Interviewer: The target is a glycosyltransferase family 1 protein from Portibacter, possibly just one domain of it, and the binder is a 67-residue minibinder.

Target sequence: MMNLKTWMYNRNRINFKSQHNKKSKHNLSQRIAFLVDGRKDSDLKIIETYVKKLQHLGKDITLLFLTDHTSPEQISFQAFNAKSFNWFYIPKSPVVIDFIKKDFDLIISFNTENIPELNAIMDLSNAQFKIGVIHDHSDLYDLVINPVKENSWKAYIKILEETLDQLCTPEYNHSSAELVM

Starting binder: GPIIVLEKTENSILTIEFLGEGIILLEVFHTFPDGNEVILRLRTKVDSKEEIEQYIREMQELMPFLQ

Folding the sequences together gives this model.
Amino acid sequence: MMNLKTWMYNRNRINFKSQHNKKSKHNLSQRIAFLVDGRKDSDLKIIETYVKKLQHLGKDITLLFLTDHTSPEQISFQAFNAKSFNWFYIPKSPVVIDFIKKDFDLIISFNTENIPELNAIMDLSNAQFKIGVIHDHSDLYDLVINPVKENSWKAYIKILEETLDQLCTPEYNHSSAELVM
Amino acid sequence: GPIIVLEKTENSILTIEFLGEGIILLEVFHTFPDGNEVILRLRTKVDSKEEIEQYIREMQELMPFLQ
């Protein structure tokens, strides 16, 4: 029976070529990116708490926040604003360019709106699996989540973890509330 | 292209759409008992009917895991 980890490997095999490359032996959820609409001041504590939980599990977490701040380079975490892109939505900020070039096992988007800058980053980024919330341009995601009962980041995280746990059962350890794929 | 239903269960629907230029979109739409919804997507280029059938089987193998 195929699990999600094997399915994602098979889906991407055309891009990696068969040469006994050990790059694919990383845990599917080892290198995790968080792409966050930080312009809305809601529930960022929930996201930060989740990041710290994953870091305590040994995950390699990369964060990138969209902000309205005029000097995003002065924020203590990786952030960008509209000036990070030219008129054609081509990234020009080193923070955004470095994020796009980095290889991830998983990108988790925290965004409920159709935002061209976030869409561009998601489209250009190198990730084996992309997760996000349903919106008008959510065709960029491999797993789309609609938290019908409760529209909160807490509910979103619960659903994404339960879904990944179900899809990865053969390789799952003993924590169903965590990204242990 | 039109959206074609390949398989339907009580809580899940598997569909395929041909997007042109040899690209297919396979989707599993699933509704959990509490009413929350997910869509699992595979968008890929295929060179043959045999490849399409293999991707369909792979999506079908994942569907029973969704509870």

What does the site look like?

Designer: The binder's fourth strand, including residues 36 to 42, pairs with the target strand around V144. The binder's helix and tail lie against the target's N-terminal region and the area around L167. All structures and outcomes here are model predictions, untested by experiment.

Interviewer: Each round mutates the incumbent, the best binder so far. What does F32L/L42R do?

Designer: It ranks lower. Binder L42 rests against target W7 and R11, whereas arginine finds no stable partner, perhaps repelled by R11. Position 32, on the third strand, only grazes the target either way.

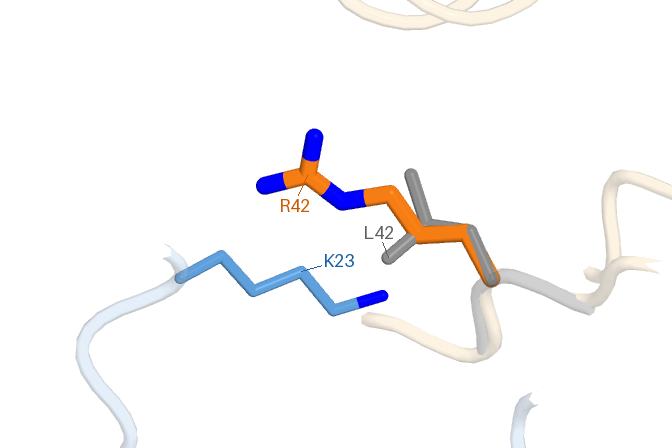
L42R near target K23, with the old binder overlaid on the new pose; in close-ups, old side chains are gray, new ones orange and target residues blue. Each close-up shows one of several predicted models, with close polar atoms joined by dashes; the text follows the consensus of the predictions, so the two can differ.

Interviewer: And E37I/L66K?

Designer: That is a predicted loss. Isoleucine keeps the backbone pairing with target N146 but gives up glutamate's additional hydrogen bond to it and the contact with V148. In the binder's tail, lysine leaves target L167, probably a better partner for leucine.

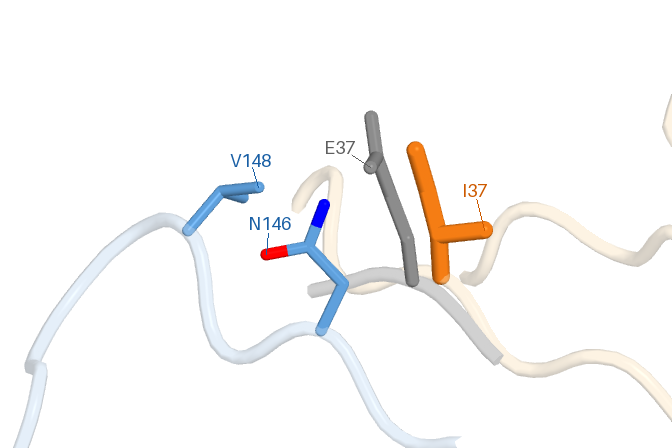
E37I with target N146 and V148.

Interviewer: How about V38T/R41S?

Designer: It ranks far lower, with no reliable pose. In the incumbent, V38 sits against target I145, while R41 reaches S138, D139 and D142. Threonine adds polarity at a hydrophobic contact, and serine removes a positive charge beside aspartates; either could be responsible.

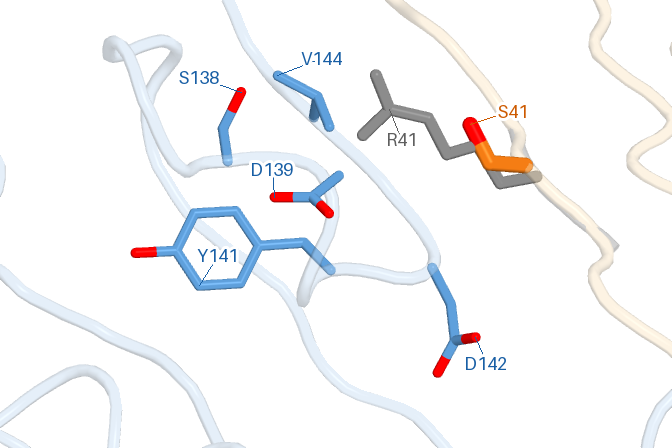
R41S overlaid on the incumbent's pose, with target S138, D139 and D142.

Interviewer: What happens with D34A/L40Y?

Designer: A large predicted loss. Binder A34, in a loop, gains a backbone hydrogen bond to target K149. Tyrosine keeps leucine's contact with target F129 and adds L167, but the pose shifts and binder L42 and M59 leave target W7. The ring may be too bulky.

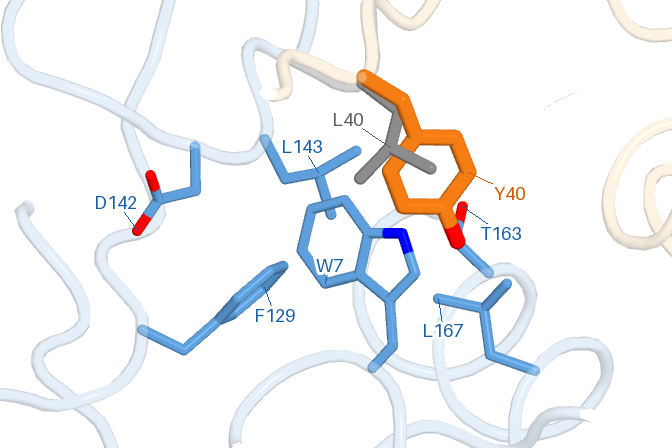
L40Y with target W7, F129 and L167.

Interviewer: And with E37P/L40I?

Designer: It is expected to be a much weaker binder, and its placement is uncertain. Proline lacks the backbone NH used in strand pairing, which could disrupt the link to target N146. Isoleucine may also fit target F129 differently from leucine.

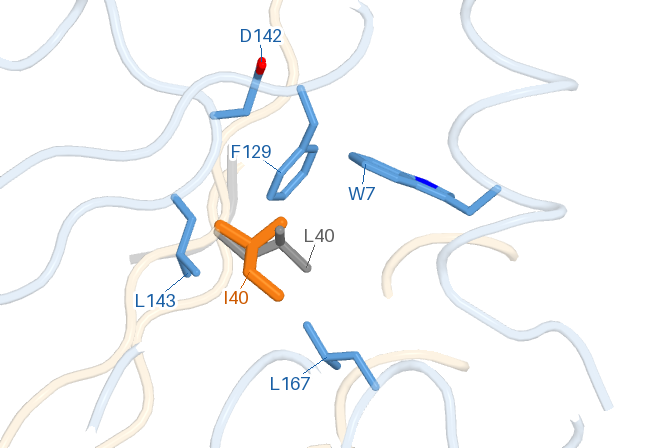
L40I overlaid on the incumbent's pose, with target F129, L143 and L167.

Interviewer: Where does L40M/L42A land?

Designer: It ranks lower. Methionine trades target F129 for L167, and alanine loses W7 and R11. The pose moves, and the binder's helix also lets go of W7, suggesting that these strand residues help seat it.

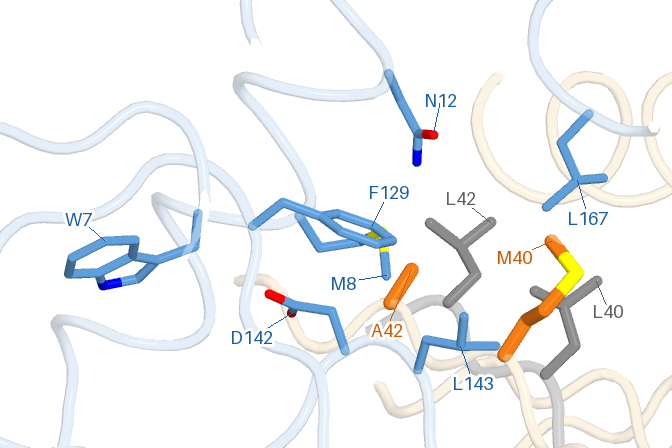
L40M/L42A with target W7, F129 and L167.

Interviewer: What about V38S/Q67N?

Designer: It is predicted to bind far more weakly. Serine only brushes target I145, which valine covers, and the binder's terminal residue loses its backbone hydrogen bond to target Q166. As with threonine earlier, a hydroxyl may suit this hydrophobic spot poorly.

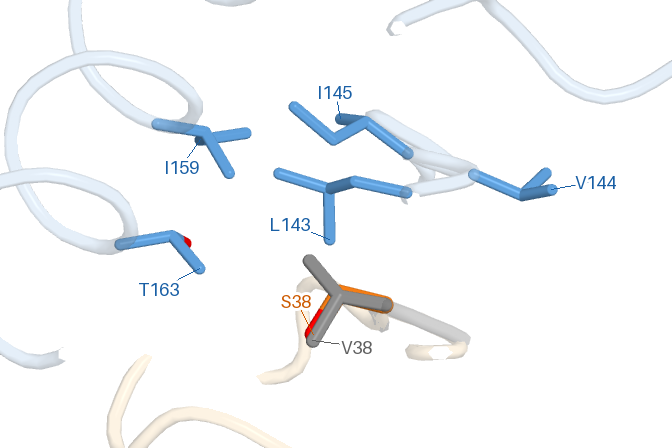
V38S with target L143, V144 and I145.

Interviewer: How does N36L/Y55W fare?

Designer: It ranks far lower, and no dependable pose emerges. Binder N36 nestles against target P147 and I159 and hydrogen-bonds to the backbone of V148 and K149, which a leucine side chain cannot do. Helix residue Y55 hardly meets the target, though tryptophan's bulk could matter too.

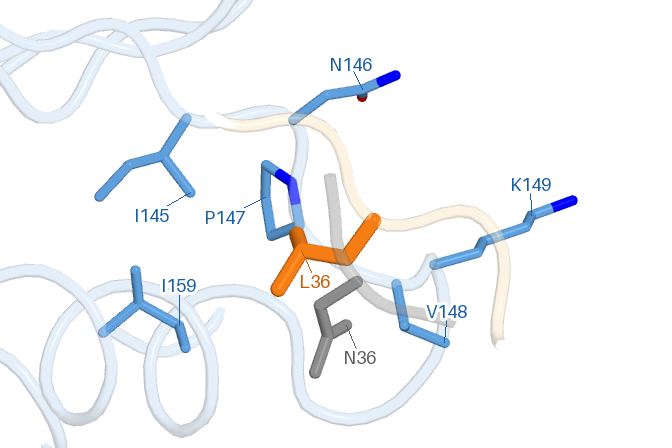
N36L with target P147, V148, K149 and I159.

Interviewer: And F32H/L40V?

Designer: That is predicted to impair binding greatly. Histidine turns a glancing contact with target T163 into a hydrogen bond, but valine loses F129, plausibly because it is too short.

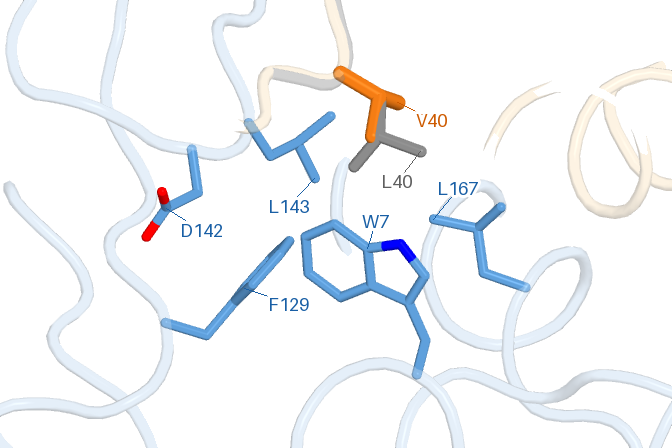
L40V with target F129, L143 and L167.

Interviewer: What does D34L/R41K give?

Designer: A large predicted loss. Position 34 stays marginal to target K149. Lysine keeps the backbone pairing and contact with target D142, but loses the S138 backbone hydrogen bond and the D139 contact. Positive charge alone may not replace arginine's reach and hydrogen bonding.

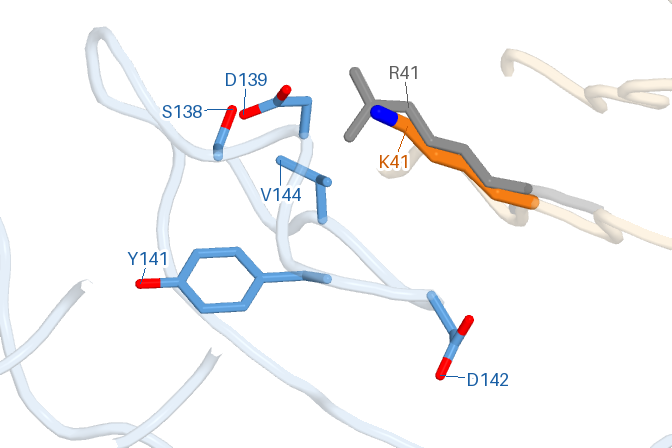
R41K with target S138, D139 and D142.

Interviewer: How about E37L/M59I?

Designer: It is expected to be a weaker binder. Leucine still pairs with target N146 and touches it, but lacks glutamate's additional hydrogen bond and V148 contact. On the binder's helix, isoleucine loses methionine's contact with target W7.

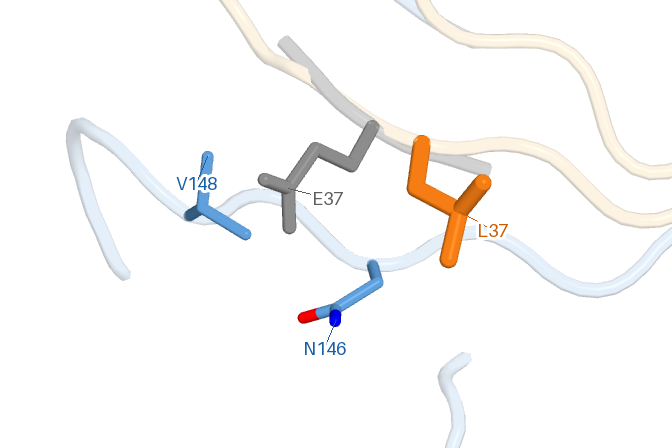
E37L with target N146 and V148.

Interviewer: And L40Q/R41A?

Designer: It ranks far lower, without a trustworthy pose. Glutamine puts a polar group where leucine meets target F129, and alanine removes the side chain that reaches S138 and D139. Both changes could contribute.

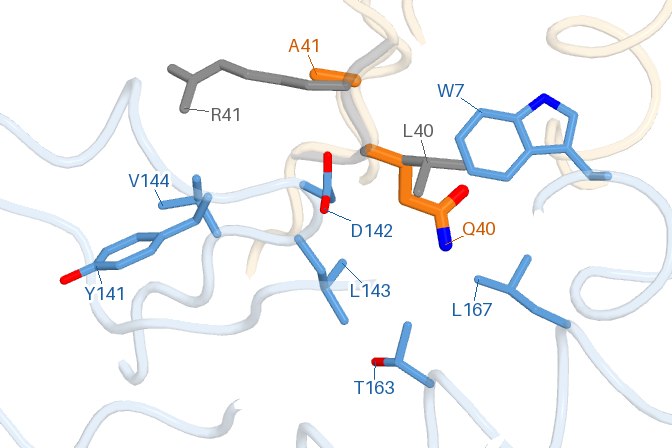
L40Q/R41A overlaid on the incumbent's pose, with target Y141, D142 and L143.

Interviewer: What comes of N36Q/Y55F?

Designer: It is predicted to bind much more weakly. Glutamine stays against target P147 and I159 but loses the hydrogen bonds to the V148 and K149 backbone, suggesting that asparagine's length matters. Binder F55 gains contact with target R13.

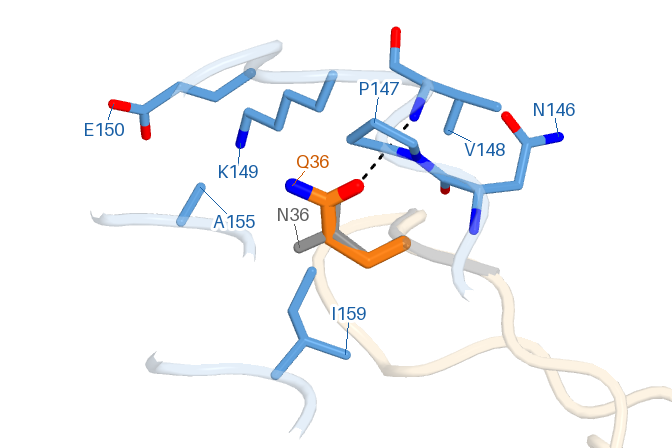
N36Q with target P147, V148, K149 and I159.

Interviewer: And N36Q/L62I?

Designer: Another large predicted loss, this time with no settled pose. The recurring glutamine adds to the suspicion about position 36, but this pair also alters binder L62, which lies against target N3 and W7. The starting design remains the incumbent.

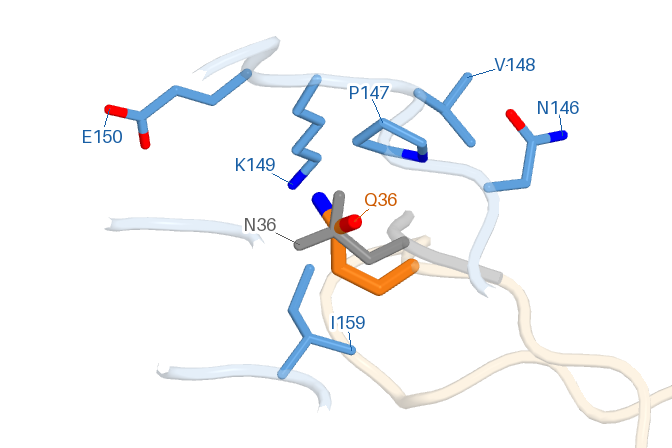
N36Q with target N146, V148 and K149.

Interviewer: What does I39S/L42D do?

Designer: It is predicted to improve binding and becomes the incumbent. Aspartate keeps contact with target W7 and forms a salt bridge with R11. Charge complementarity is a plausible reason, fitting the earlier losses with arginine and alanine. Serine preserves the backbone pairing with target V144, and its own contribution cannot be separated.

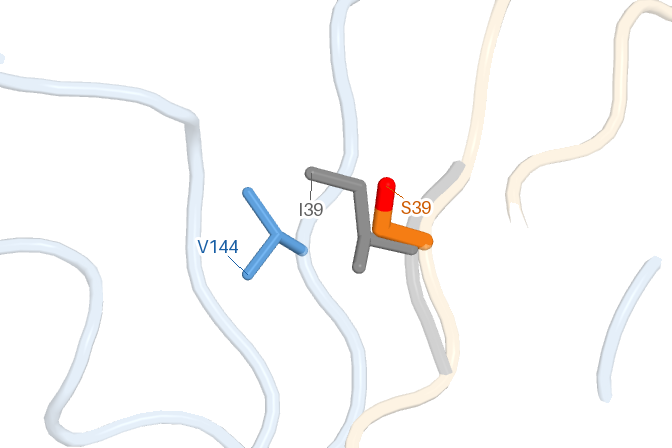
I39S with target V144.

Interviewer: From there, what about D47H/F65R?

Designer: A predicted gain, so both mutations are carried forward too. Binder F65, on the helix, lies against target M1, M2, N3, L167 and T169. Arginine retains the N3 and L167 contacts and hydrogen-bonds to the backbone of M2 and T169, so its long stem and polar tip may both be useful. Loop position 47 has no lasting target contact before or after, leaving its role unexplained.

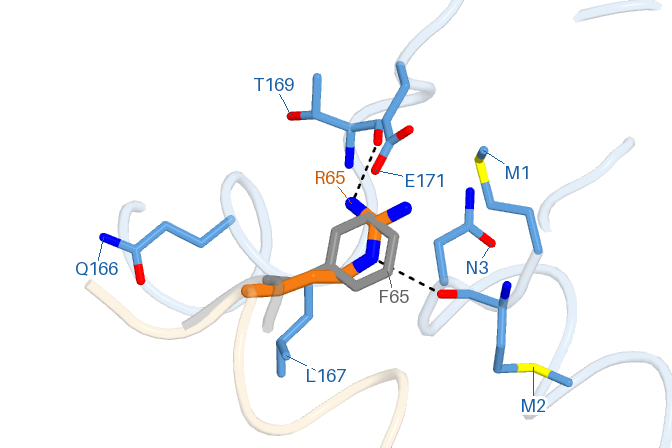
F65R with target M2, N3, L167 and T169.

Interviewer: And E61D/L62Q?

Designer: It ranks lower, so the incumbent stays. On the binder's helix, the shorter aspartate loses E61's contact and backbone hydrogen bond with target M2. Glutamine exchanges L62's contacts with target M2, N3 and W7 for L167, and binder E58 loses a salt bridge with target R11. The helix probably sits less snugly.

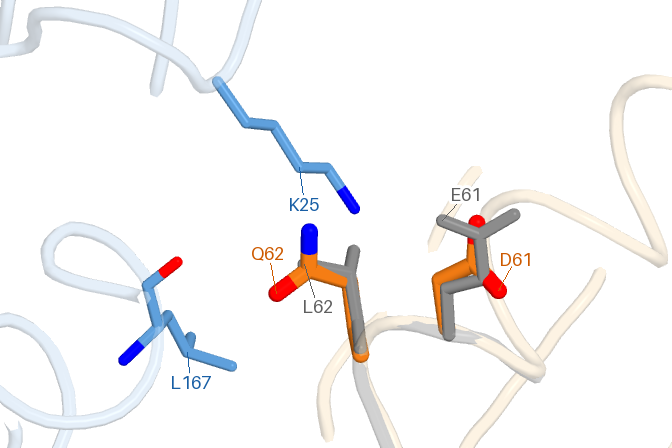
E61D/L62Q with target K25 and L167, the old binder overlaid on the new pose.

Interviewer: Which design is best overall?

Designer: The one carrying I39S/L42D/D47H/F65R. It ranks far higher than the start, and its interface is predicted with confidence.

Final binder: GPIIVLEKTENSILTIEFLGEGIILLEVFHTFPDGNEVSLRDRTKVHSKEEIEQYIREMQELMPRLQ

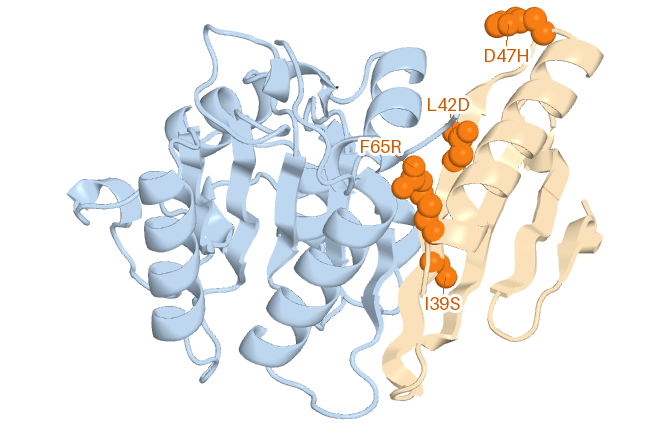
The final complex, with the target pale blue, the binder pale orange and side chains that differ from the start as orange spheres.

Interviewer: What does this target want from a binder?

Designer: Mutations came in pairs, so individual preferences are inferences. The predictions favor an intact binder strand whose backbone at 37, 39 and 41 pairs with target N146, V144 and D142. Along it, they favor asparagine at 36 for the target's loop backbone, glutamate at 37 for N146, valine at 38 for I145, leucine at 40 for F129, and arginine at 41 near D139. Position 39 accepts serine, and an acidic residue at 42 complements target R11.

On the binder's helix and tail, they favor glutamates at 58 and 61 for target R11 and M2, leucines at 62 and 66 for W7 and L167, and arginine at 65 for the backbone of M2 and T169. They argue against proline in the paired strand, polar residues at 38, reshaping 36 or 40, shortening 41, and positive charge at 42.